# Designing a minibinder against an FeoA-like domain

The target is a ferrous iron transporter FeoA-like domain-containing protein, and the sequence here may be just one domain of it.

Target sequence: MTLKEVKVGDTVTVKKLNGQGATKRRIMDMGITKGVEVFVRKVAPLGDPIEVTVRGYELSLRKADAAMIDVD

Starting binder, 90 residues: DNEYTVVIKLRPEVDPGLGERMEEFFPALARTQKEAKRDGLKLTARIGTDPNDDDIIVVILKLERLTASEENFKIHMEKLQAMKRLLLGQ

Predicted complex (target, then binder):
């Protein structure tokens, strides 16, 4: 299951980042790494962006980026 | 005058040391949020990709003065500036 599919109000844990290169690096630099807990706070009407709470801060993710993040 | 905001724009593609500085930033942010709460302030942070440029990470730090003294508010404003310098590699 990817972060894109997580229901609003659920907390999940990052299992793996898919993808390569600059996109993967950018996602990691924003604080998404293996073992991090992610709370899905809201999703905009068109499914993009996805607003999450991570490590005590708010993170705004594009739908395409969320699809690259495997969660438990 | 009860609010202070710092906006930081970062370009991972052309900033080879950014990953290491982000790893220093996250613990510093958590520590500062805890200290801010103790001192009657609320520090929130938002991170995302710039809507007009996929190559830019935007970090927004907002400090709200709740019950804090003016002196403590100024001390924490300087802490936000220090975190900005850390992220920018300055």

The site on the target combines a helix carrying Arg26, Asp29 and Met30 with a strand running from Tyr57 to Ser60, flanked by Arg55 and Arg62 in loops. The binder pairs its second strand with that strand and lays its first helix alongside.

All structures and binding outcomes here are computed predictions, not measurements. Each candidate is made from, and compared with, the best design so far. Mutations are always in the binder.

Candidate 1. Phe26 to Val and Ile47 to His replace two hydrophobic residues. Phe26, in the first helix, touches target Met30, Gly31, Arg55 and Tyr57; Ile47, in the second strand, touches target Met30, Tyr57 and Leu59. The result is a large predicted loss, with no reliable binding pose. Shrinking one side chain and making the other polar probably leaves this patch poorly covered.

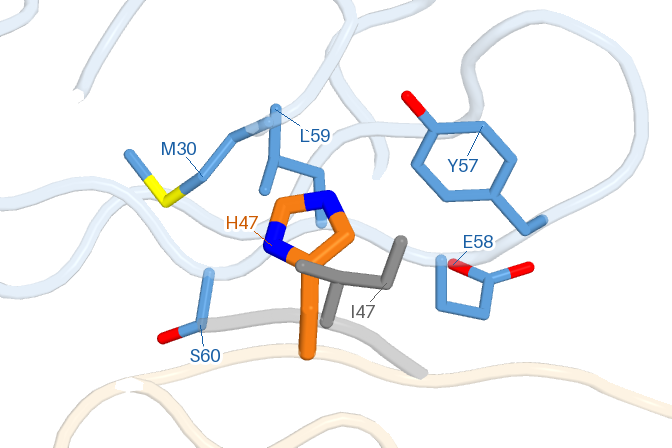
Ile47 to His overlaid on the earlier pose near target Met30, Tyr57 and Leu59, with the old side chain gray, the new one orange and target residues blue. Dashes in these pictures mark polar contacts in a single prediction; the text counts only contacts that most of the models share.

Candidate 2. Leu18 to Tyr and Met22 to Glu alter first-helix residues that respectively graze and press against target Asp29, while Gly48 to Phe alters a second-strand residue skimming target Met30, Leu59 and Ser60. The set is predicted to be deleterious. Tyr18 hydrogen-bonds to the backbone of target Asp29, but Glu22 brings a negative charge beside that same acid, and repulsion may outweigh the bond.

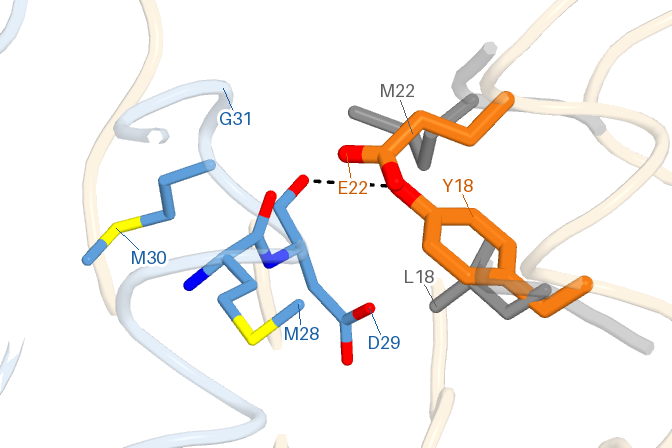
Met22 to Glu and Leu18 to Tyr beside target Asp29 and Met30.

Candidate 3. Glu13 to Phe changes a loop contact with target Ala22, Phe26 to Tyr adds a hydroxyl near target Tyr57, and Gln33 to Arg replaces a helix residue bonded to the backbone of target Gly56. A predicted loss follows. Both the Ala22 and Gly56 contacts survive, and Tyr26 adds hydrogen bonds, which may not repay the cost of taking its hydroxyl out of water.

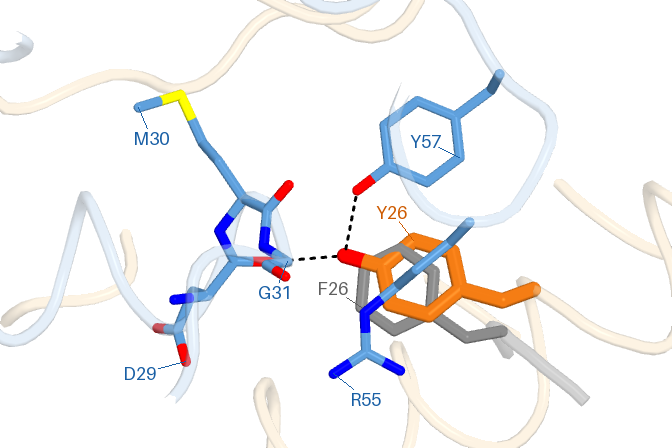
Phe26 to Tyr among target Asp29, Met30, Gly31, Arg55 and Tyr57.

Candidate 4. Phe26 to Trp enlarges the ring lying against target Met30 and Tyr57, and Pro51 to Val changes a loop residue that brushes target Arg62. The pair is predicted to be deleterious. Both new residues keep the old partners, so the contacts do not explain why.

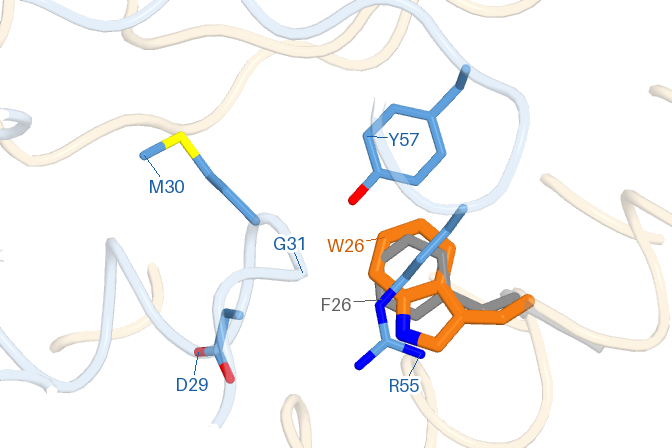
Phe26 to Trp beside target Met30, Arg55 and Tyr57.

Candidate 5. Glu13 to Ala trims the residue touching target Ala22, and Phe26 to Arg replaces the ring against target Met30 and Tyr57. This brings a predicted gain, and both mutations carry forward. Binder Arg26 lies along target Tyr57 and Arg55, despite the latter's like charge, and hydrogen-bonds to the backbone of target Asp29. A long side chain with a polar tip may suit this spot, though Ala13, now scarcely in contact, could also contribute.

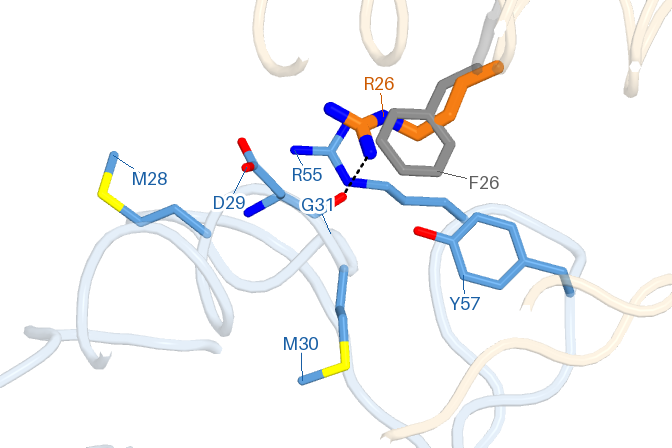
Phe26 to Arg beside target Asp29, Arg55 and Tyr57.

Candidate 6. Lys9 to Tyr in the first strand, Pro27 to Ala in the first helix and Asn72 to Lys in the second helix all change residues without lasting target contact. They are predicted to be beneficial together and are kept. The new residues also stay off the target, but binder Glu23 gains a salt bridge with target Arg55. Removing proline might steady the helix, although no mutation is tested alone.

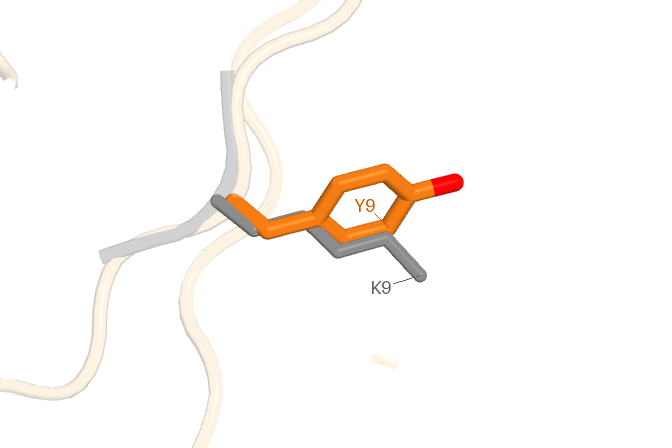
Lys9 to Tyr, with no target residue near enough to draw.

Candidate 7. Ile47 to Arg and Gly48 to Glu put charges on the second strand, where the old residues face target Met30 and Leu59. The predicted loss is large, and the binder cannot be placed with confidence. This hydrophobic patch probably offers little to compensate for burying charge.

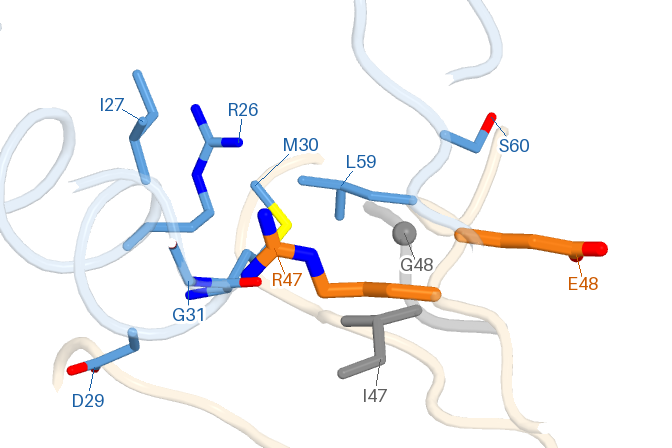
Ile47 to Arg and Gly48 to Glu overlaid on the earlier pose near target Met30, Leu59 and Ser60.

Candidate 8. Asp53 to Asn, in a loop, and Met77 to Gln, in the second helix, replace residues with no persistent target partner. A predicted gain makes this the best design so far. Neither new residue engages the target, so the contacts leave the reason open.

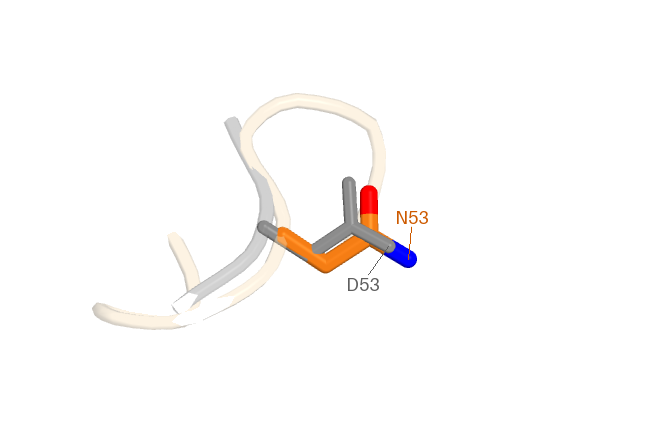
Asp53 to Asn, with no target residue close enough to show.

Candidate 9. Arg26 to Phe removes the residue hydrogen-bonded to target Asp29 and, by now, Tyr57; His76 to Phe changes a second-helix residue outside the interface. The pair is predicted to be strongly deleterious. Phe26 recovers its original packing but cannot make those bonds, a plausible cause, though position 76 may matter too.

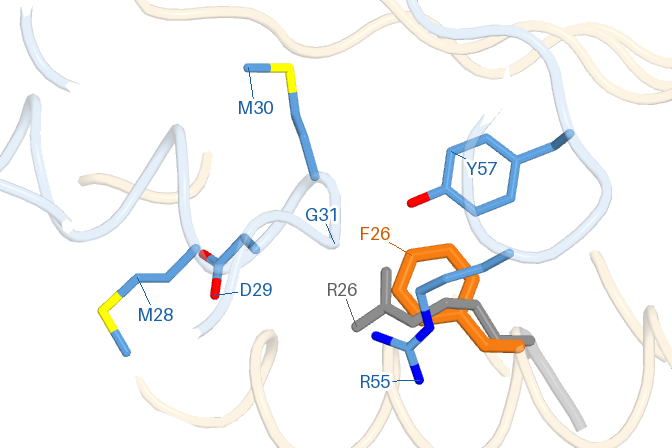
Binder Arg26 to Phe near target Asp29, Met30, Arg55 and Tyr57.

Candidate 10. Glu23 to Thr replaces the partner of target Arg55, Gly48 to Tyr adds bulk near target Ser60, and Ile57 to Thr changes a third-strand residue resting on target Arg26 and Met30. A large predicted loss results. Tyr48 meets target Ser60, but neither threonine holds a contact. The lost salt bridge and packing likely outweigh that addition.

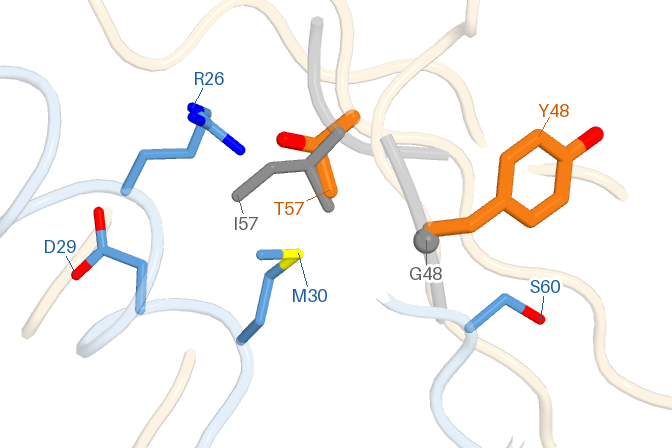
Ile57 to Thr and Gly48 to Tyr with target Arg26, Met30 and Ser60.

Candidate 11. Glu23 to Ile and Gln33 to Met make hydrophobic the helix residues bonded to target Arg55 and Gly56. This is predicted to be strongly deleterious. Both links vanish, as does the bond from binder Arg26 to target Tyr57, suggesting that polar contacts help position the helix.

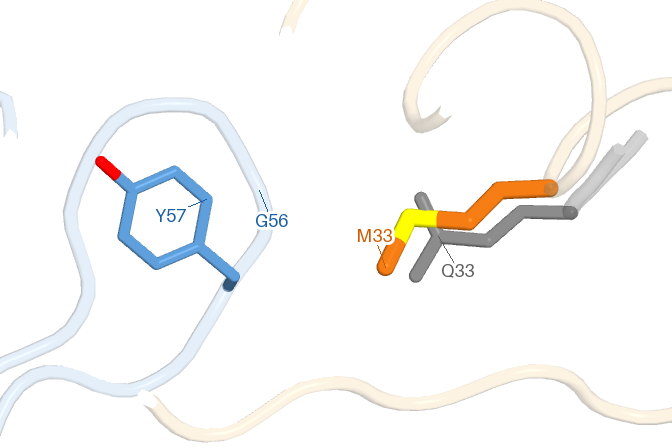
Gln33 to Met near target Gly56 and Tyr57.

Candidate 12. Ala45 to Gly changes a second-strand residue paired with the backbone of target Glu58, and Thr49 to Ile replaces one hydrogen-bonded to target Arg26. The outcome is a predicted loss. The pairing persists, and Ile49 rests against target Arg26 and Met30. The missing hydroxyl or a more flexible strand could be responsible.

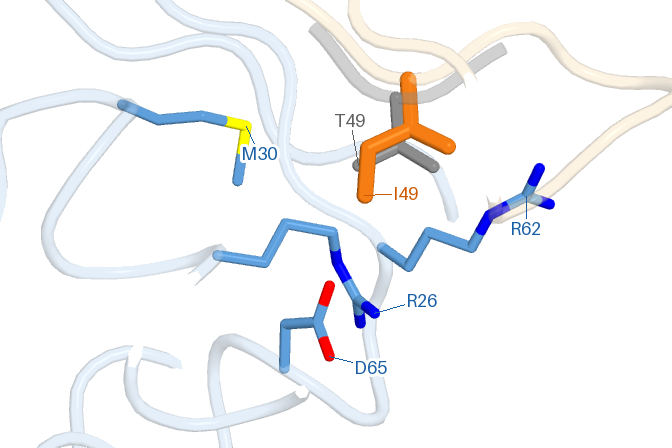
Thr49 to Ile near target Arg26, Met30, Arg62 and Asp65.

Candidate 13. Gln33 to Tyr replaces the partner of target Gly56, while Ile47 to Ala shortens the side chain against target Met30, Tyr57 and Leu59. Together they give a large predicted loss. Tyr33 finds no stable partner, and Ala47 keeps its backbone bonds but reaches only Tyr57 of those three. Strand pairing alone appears insufficient.

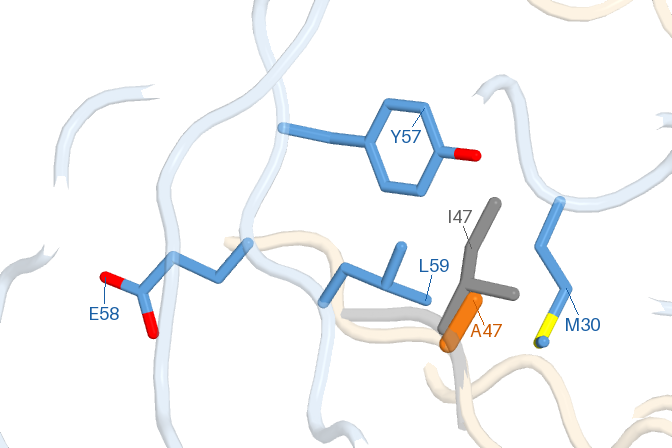
Ile47 to Ala facing target Met30, Tyr57 and Leu59.

Candidate 14. Met22 to His changes the contact with target Asp29, and Ile57 to Met changes the one with target Arg26 and Met30. The combination is predicted to be strongly deleterious, and no dependable pose emerges. Side-chain shape may matter against the target helix, but there are no new contacts to check.

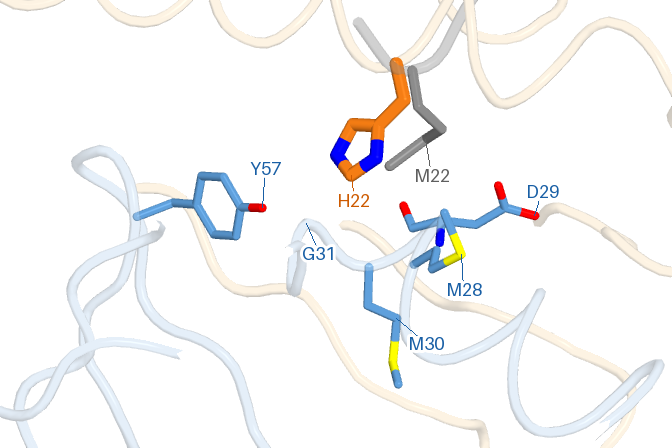
Met22 to His near target Asp29, Met30 and Tyr57.

Candidate 15. Leu29 to Glu alters a first-helix residue against target Tyr57, and Arg46 to Leu alters a second-strand residue alongside target Glu58. The predicted loss is large, leaving the binder's placement uncertain. Possible causes are charging a hydrophobic contact and removing a positive charge near an acid.

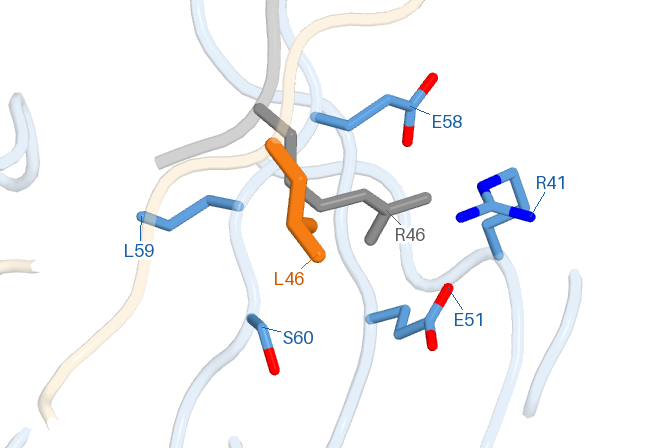
Arg46 to Leu near target Glu51, Glu58 and Ser60.

Candidate 16. Arg26 to Phe replaces the binder residue bonded to target Asp29 and Tyr57, and Thr49 to Val replaces the one bonded to the target's own Arg26. This yields a large predicted loss. Both new side chains touch target Met30 but form no hydrogen bonds. As in candidates 9 and 12, packing seems a poor substitute at these positions.

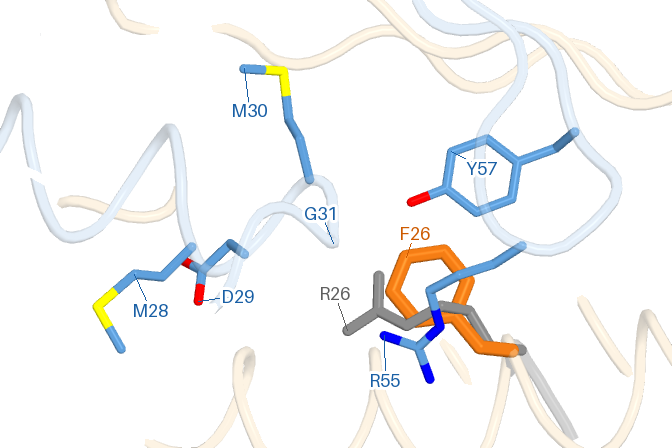
Binder Arg26 to Phe among target Asp29, Met30, Gly31 and Tyr57.

Candidate 17. Leu29 to Val and Arg46 to Ala shorten the residues touching target Tyr57 and Glu58. They are predicted to be strongly deleterious as a pair. Val29 loses its contact, Ala46 only grazes target Glu58, and binder Gln33 releases target Gly56. Reach probably matters at one or both positions.

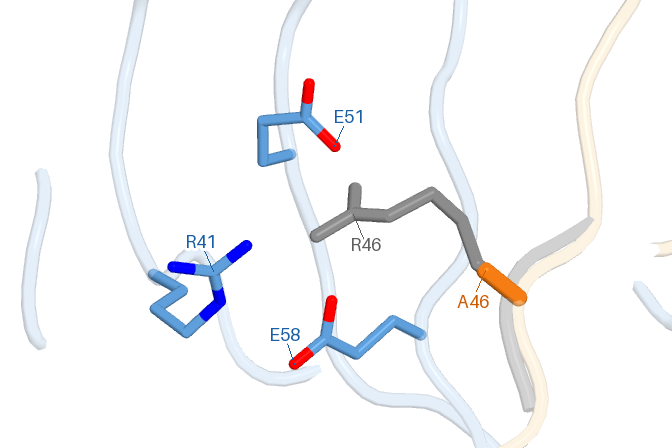
Arg46 to Ala near target Arg41, Glu51 and Glu58.

The best design overall is candidate 8, a large predicted gain over the start with a confidently modelled interface. It carries Lys9 to Tyr, Glu13 to Ala, Phe26 to Arg, Pro27 to Ala, Asp53 to Asn, Asn72 to Lys and Met77 to Gln.

Final sequence: DNEYTVVIYLRPAVDPGLGERMEEFRAALARTQKEAKRDGLKLTARIGTDPNNDDIIVVILKLERLTASEEKFKIHQEKLQAMKRLLLGQ

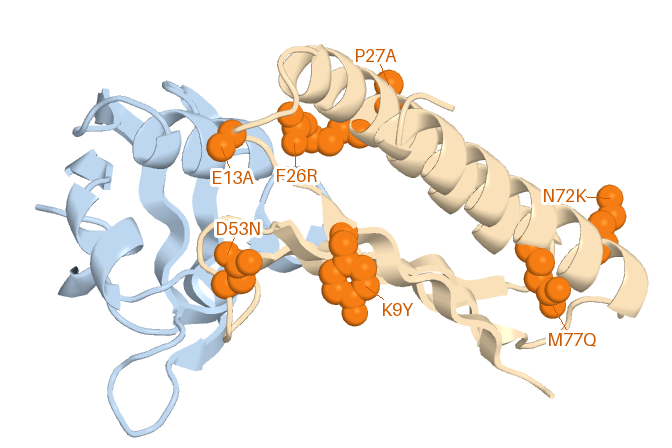
The final complex, with the target pale blue, the binder pale orange and side chains changed from the start as orange spheres.

Because mutations always come in groups, what this target wants at each position is an inference. The predictions favor a binder strand whose residues 45 and 47 pair with the backbone of target Glu58 and Ser60. Around it they favor hydrophobic side chains of sufficient reach: binder Ile47 against target Met30, Tyr57 and Leu59, binder Ile57 and Met22 against the target helix, and binder Leu29 against target Tyr57.

At the edges, the predictions favor polar partners. Binder Arg26 bonds to target Asp29 and Tyr57, while binder Glu23, Gln33, Thr49 and Asp54 meet target Arg55, Gly56, Arg26 and Arg62, respectively, and binder Arg46 lies along target Glu58. They disfavor candidates that shrink or charge binder position 47, add bulk at 48, put an aromatic ring at 26, place an acid beside target Asp29, or trade these polar links for hydrophobic packing.